# Mutating a nanobody against UPF0237 protein BTN85_0078

The target is UPF0237 protein BTN85_0078: MTKGDIVVITVQGPDHPGIVASVTSILAEHNVNIEDISQTVDRDIFTMLLFADVEGSDTSFKNLKEKLKNEGEKQGVTVQLQYEEIFRQMHRV

The starting nanobody, numbered sequentially rather than by an antibody scheme: QLQLVESGGGLVQAGGSMRLSCAASRNTLYYIVGWHRQAPGKQRELVAKIIGGRIDYADSVKGRFTISRDNTKNTVYLQMNSLKVEDTAVYYCAALDVITEDLYWGQGTQVTVSS

Predicted structure:
């Protein structure tokens, strides 16, 4: 596993049908493989944490990030894209 | 504002087992939740962390400790098996919000391993 190829996608906002499908459709469009999805609804707030492998992606990280951000705005939720390696620098936590 | 409360510490004989609990005031799905420990005279060190389905352990506890999560109870556990005297420490639960980078700590729970 190449650590620099894994991205983390966070989704948070008012729950409604179609949020997961909207985000995962963008990933499929760009040949991004999903490795792990975790999701929950608490007090009508949808939260999702998704790990994906971008090694096979046909688009840049910047473009993928922008598309996901824009889809989040369309869905009324916040979508963020980050490289997984950022989280491994938190050892002093 | 996230609140964390640890429980489950105490006295245990070497070779024994103990489970620590970290109860959160709300869902911690998008937090990195970690167990840290600080032994007398030593620096605080990360023992285990969990985010989503991904888990990491310090080399010193691999194979002996297991971190797990129960989302229905907003609780993260640390199961500690095959305890050694060097595992004696105050164990702290910490949570880092991956969006805001805000860091929250519990008050700590003492674990004492006797020979």
């Amino acid at each position: 596993m190449t650590k620099g190829d894994i991205v983390v996608i966070t989704v948070q906002g008012p729950d409604h049908p179609g949020i997961v499908a909207s985000v995962t459709s963008i990933l499929a469009e760009h040949n991004v493989n999903i490795e792990d999805i975790s999701q929950t609804v608490d007090r009508d707030i949808f939260t999702m944490l998704l790990f994906a492998d971008v090694e096979g992606s046909d688009t840049s990280f910047k473009n993928l990030k922008e598309k996901l951000k824009n889809e989040g705005e369309k869905q009324g939720v916040t979508v963020q894209l980050q490289y997984e390696e950022i989280f491994r620098q938190m050892h002093r936590v | 504002q996230l609140q964390l409360v640890e429980s489950g510490g105490g006295l245990v004989q070497a070779g024994g087992s103990m489970r620590l609990s970290c109860a959160a005031s709300r869902n911690t799905l998008y937090y990195i939740v970690g167990w840290h420990r600080q032994a007398p005279g030593k620096q605080r060190e990360l023992v285990a962390k969990i985010i989503g389905g991904r888990i990491d352990y310090a080399d010193s506890v691999k194979g002996r400790f297991t971190i797990s999560r129960d989302n229905t109870k907003n609780t993260v556990y640390l199961q500690m098996n095959s305890l050694k005297v060097e595992d004696t420490a105050v164990y702290y639960c910490a949570a880092l919000d991956v969006i805001t980078e805000d860091l929250y700590w519990g008050q700590g729970t003492q674990v004492t391993v006797s020979s």

All structures and binding effects described here are computed, not measured in a laboratory.

## Y30I, I32V and I99N

Introducing Y30I, I32V and I99N into the binder lowers its predicted affinity. In the starting design, our first baseline, CDR1 residue Y30 rests against target Q12 and T47, and I32 against target F87. I99 in CDR3 only grazes the target. The mutant cannot be placed reliably, so its contacts offer no explanation.

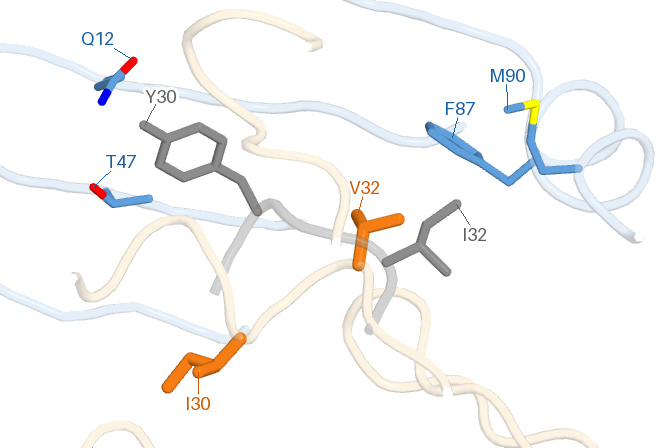
Y30I and I32V overlaid on the baseline pose near target Q12, T47 and F87, with old side chains gray, new ones orange and target residues blue. Throughout, dashed lines are the polar contacts of just the one model drawn; the description keeps to bonds found in a majority of the models.

## L29I and I32V

The pair L29I and I32V appears inconsequential for predicted binding. Binder L29 spans target S38, Q39, T47, M48 and L49, while isoleucine, which branches closer to the backbone, reaches only the first three. Binder V32 keeps target F87 and adds M90. The loss and gain may offset each other, and the baseline stays.

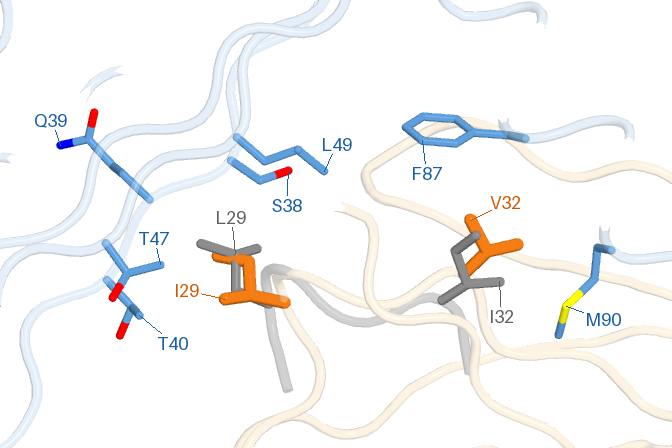
L29I and I32V beside target S38, Q39, T47, L49, F87 and M90.

## L96A and L103V

The short version for L96A with L103V: likely worse binding in the model. In CDR3, L96 leans on target M90, and L103 brushes target R92 and V93. Shortening both side chains may remove hydrophobic packing, but no dependable pose confirms this. Neither mutation is kept.

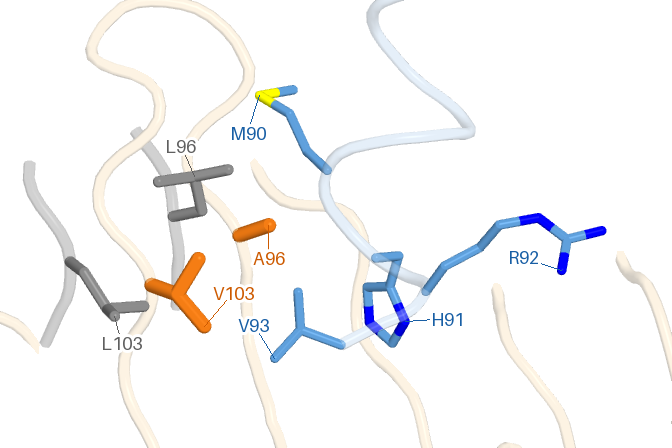
L96A and L103V near target M90, H91, R92 and V93.

## Y30I

The Y30I mutant is a keeper, predicted to bind the target better. The binder's tyrosine touches target Q12 and T47, whereas isoleucine touches T10 and T47. A compact aliphatic side chain may suit these threonines, each bearing a methyl group, better than a broad ring does. This becomes the baseline, and it suggests that the first mutant's loss involves I32V, I99N or both.

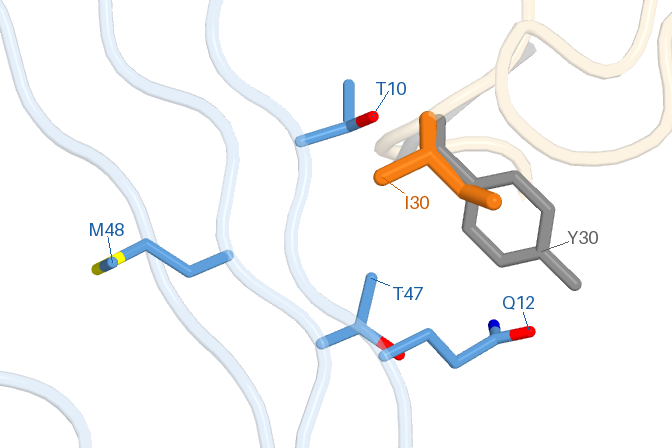
Y30I beside target T10, Q12, T47 and M48.

## L29F, V98T and I99R

With L29F, V98T and I99R, modelled engagement of the target wanes sharply. In the baseline, binder L29 covers its patch around target T47, V98 meets target T10 and F87, and I99 meets target T10 and Q80. A ring, a hydroxyl or a charge could each disturb this aliphatic packing. The mutant has no reliable pose to clarify the cause and is discarded.

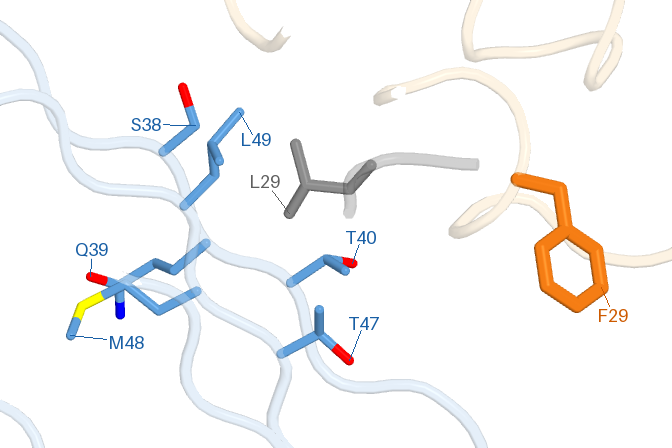
L29F overlaid on the baseline pose, among target S38, Q39, T47, M48 and L49.

## L96Q and I99P

Introducing L96Q and I99P greatly lowers predicted affinity, so the baseline stands. Binder L96 contacts target M90, and I99 contacts target T10 and Q80. Glutamine adds polarity and proline restricts the backbone, which together might reshape CDR3. The mutant's placement is too uncertain to tell.

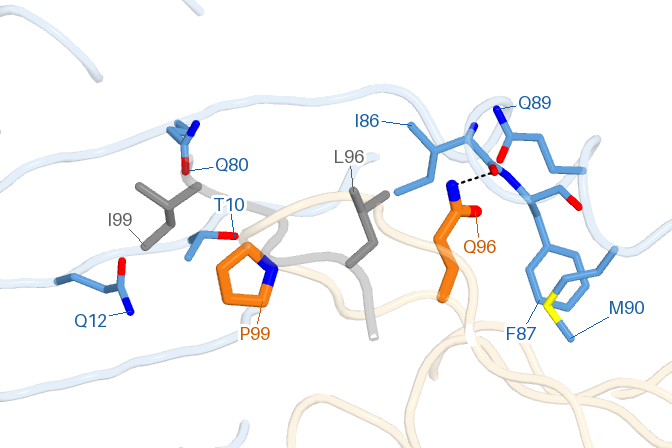
L96Q and I99P near target T10, Q80, F87 and M90.

## I99P

On its own, I99P appears detrimental to computed binding. Proline retains the isoleucine's contact with target T10 but loses Q80, and the binder shifts. In CDR1, T28 gains target L49 and Y31 hydrogen-bonds to target S38, while L29 loses target S38, Q39 and T47. A CDR3 mutation can thus rearrange another loop's contacts, which may explain the cost. The baseline is unchanged.

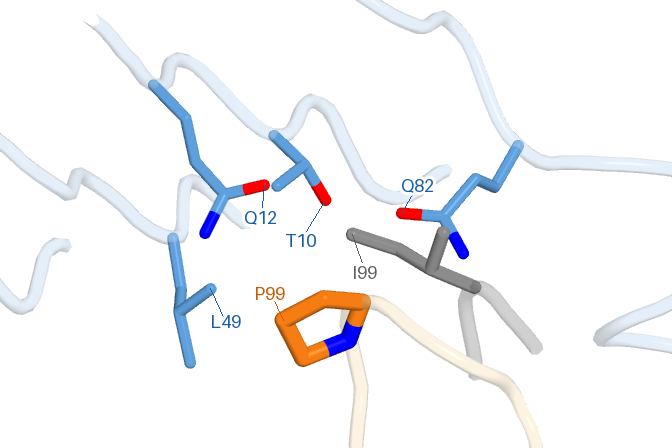
I99P near target T10, Q12, L49 and Q82, with the old binder overlaid on the new pose.

## L103N

The short version for L103N: likely no change in predicted binding. Leucine and asparagine both touch target V93, although binder I99 loses target T10 in the mutant. V93 ends the target chain, and this loop contact seems not to require a hydrophobic partner. The baseline keeps leucine.

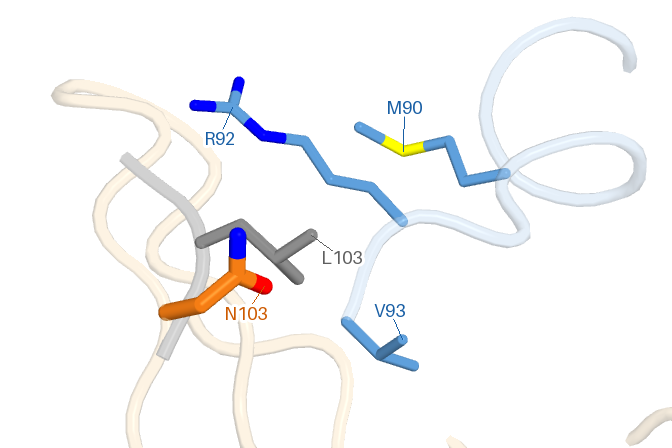
L103N beside target M90, R92 and V93.

## I30T and R54K

The mutant with I30T and R54K brings no predicted gain or loss. Threonine, branched like isoleucine, preserves the contacts with target T10 and T47. In CDR2, R54 forms salt bridges with target E35 and E84, whereas lysine bridges only to E84 and sits near positively charged target R88. Binder L29 also loses target L49. Similar shape and charge may be enough here, but neither mutation is adopted.

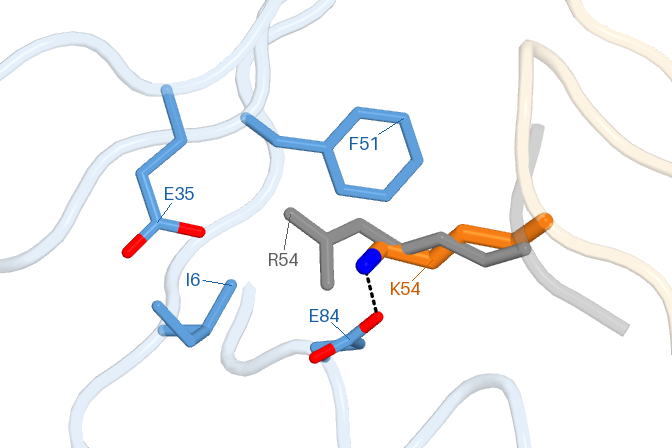
R54K among target I6, E35, F51 and E84.

## L29S, I30T and A94L

Predicted engagement wanes with L29S, I30T and A94L. Binder S29 trades leucine's broad packing for a backbone hydrogen bond to target S38. Binder T30 leaves target T10 for S38 and Q39 while keeping T47, and L94 newly reaches target V93. CDR2 also loses its packing against target L49 and F51. The new contacts, including a salt bridge from binder R26 to target D42, apparently do not repay the lost packing, and the mutant is dropped.

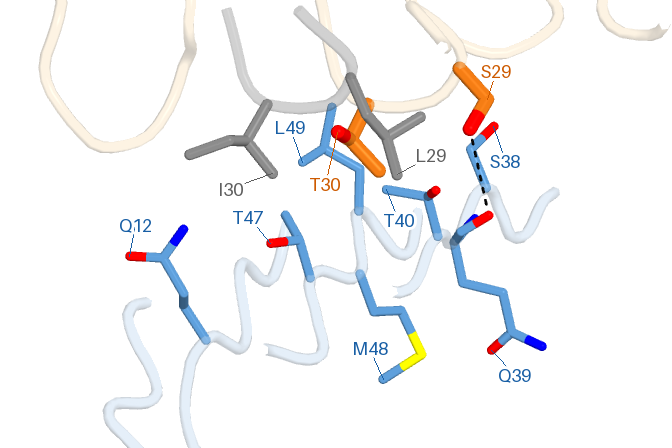
L29S and I30T near target S38, Q39, T47, M48 and L49.

## I32L and I99N

Introducing I32L and I99N lowers the expected affinity. Binder I32 lies against target F87 and M90, and I99 against target T10 and Q80, but neither replacement holds a lasting contact and the pose moves. Leucine is about as hydrophobic as isoleucine, so shape may matter at binder position 32, though I99N could equally be responsible. The baseline stays.

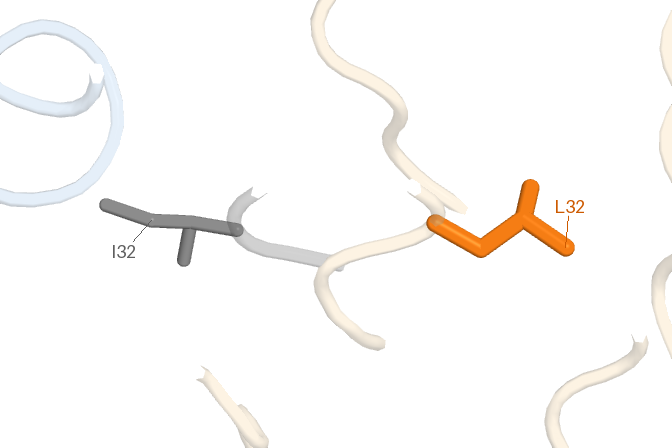
I32L with the old binder overlaid on the new pose and no target residue near enough to draw.

## I51L, G53S and L96Q

Together, I51L, G53S and L96Q appear strongly beneficial to predicted binding. Binder L51 keeps target L49 and F51 and adds F87. Where glycine has no stable contact, S53 hydrogen-bonds to target D36, whose carboxylate suits a hydroxyl partner. Binder Q96 retains target M90, adds packing against H91 and hydrogen-bonds to that residue's backbone.

The pose shifts, and binder I32 and H36 also form hydrogen bonds with target H91. These gains seem to outweigh the losses, which include a salt bridge from binder D56 to target R88. No single mutation can take the credit, and L96Q also belongs to a much poorer mutant with I99P. All three enter the baseline.

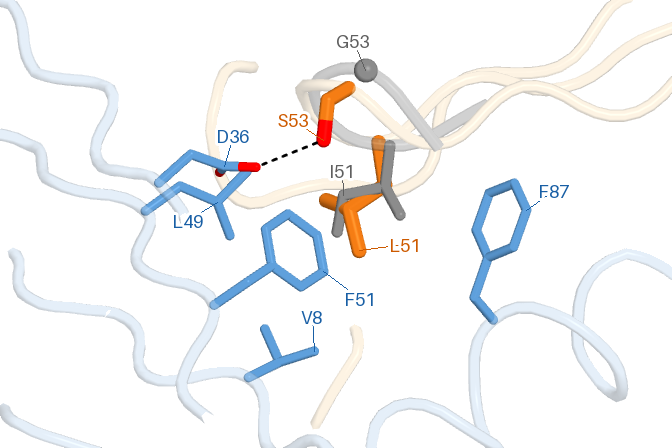
I51L and G53S among target V8, D36, L49, F51 and F87.

## R54S, D56E and I99L

The short version for R54S, D56E and I99L: weaker binding is expected. Serine replaces the salt bridges from binder R54 to target E35 and E84 with a hydrogen bond to E84, and loses target F51. Binder E56 keeps target F87 and gains a salt bridge to R92, while L99 still touches target Q80. Removing the long, positive side chain from an acidic patch is a plausible cause, and the mutant is set aside.

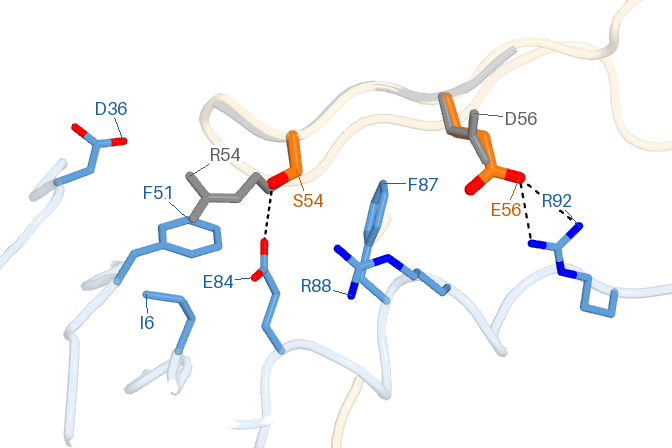
R54S and D56E near target D36, F51, E84, F87 and R92.

## L29I and I30F

The mutant with L29I and I30F is one to drop, as it is predicted to bind worse. Binder F30 keeps target T10, Q12 and T47 and spreads onto V11, M48 and L49. Meanwhile, binder I29 gives up target S38, M48 and L49 and picks up T40. The ring may compete for its neighbor's space, so a wider footprint need not mean a better fit.

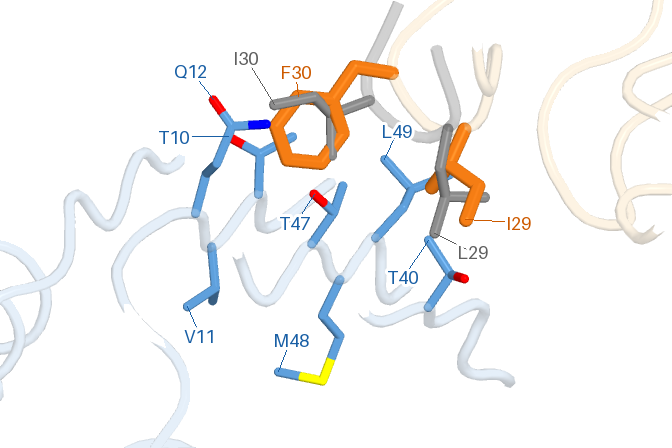
L29I and I30F beside target T10, V11, Q12, T40, T47, M48 and L49.

## E101K

Computed engagement by the E101K mutant persists essentially unchanged. Glutamate and lysine at this CDR3 position both rest on target M90. Since reversing the charge matters so little, the contact probably relies on the side chain's hydrocarbon portion. The baseline retains glutamate.

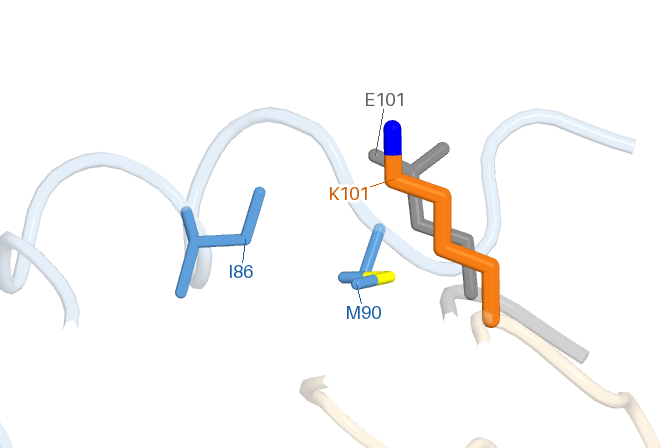
E101K beside target I86 and M90.

## V98L and I99P

Introducing V98L and I99P raises predicted affinity. Binder V98 only skims the target in this baseline, whereas the longer leucine settles against target T10, I86 and M90. Binder P99 exchanges isoleucine's packing on target Q80 for a backbone hydrogen bond to it. Proline alone is unfavorable in an earlier baseline, so the neighboring leucine or the shifted pose may accommodate it here. Both mutations are carried forward.

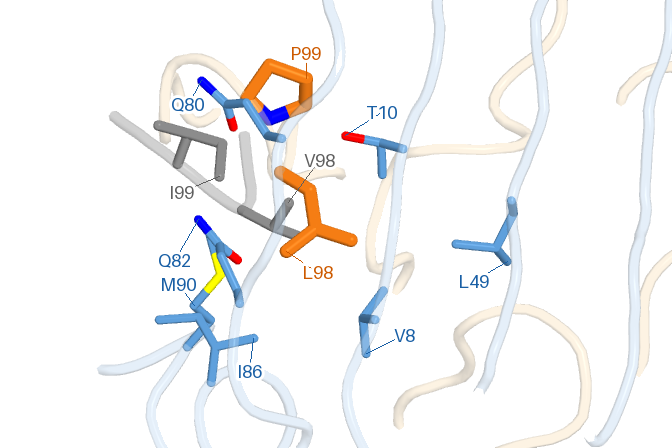
V98L and I99P among target T10, Q80, Q82, I86 and M90.

## The resulting design and the target's preferences

The best design carries Y30I, I51L, G53S, L96Q, V98L and I99P, and is predicted to bind far better than the start: QLQLVESGGGLVQAGGSMRLSCAASRNTLIYIVGWHRQAPGKQRELVAKILGSRIDYADSVKGRFTISRDNTKNTVYLQMNSLKVEDTAVYYCAAQDLPTEDLYWGQGTQVTVSS

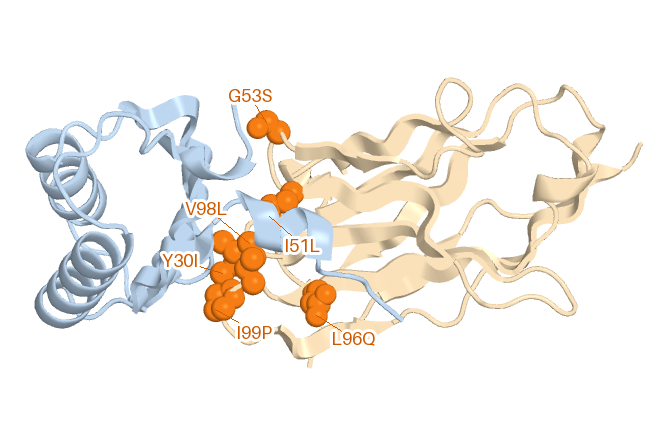
The whole final complex, with the target pale blue, the binder pale orange and mutated side chains as orange spheres.

The predictions favor aliphatic side chains over the target's strands and adjoining helix. Binder L29 covers the patch around target T47, and a compact, branched residue at position 30 meets target T10. Binder I32, L51 and L98 share the hydrophobic surface formed by target L49, F51, I86, F87 and M90.

They also favor polar groups with specific partners: binder S53 for target D36, a long, positive side chain at position 54 for target E35, D36 and E84, and binder H36 and Q96 for target H91. Binder K49 hydrogen-bonds to the nearby target backbone. Binder positions 101 and 103 tolerate the mutations tried.

The predictions disfavor aromatic rings at binder positions 29 and 30, serine at 29 or 54, and asparagine or arginine at 99, although most of this evidence comes from combined mutations. Binder Q96 and P99 are best judged together with their neighbors, since each occurs in both better and worse mutants.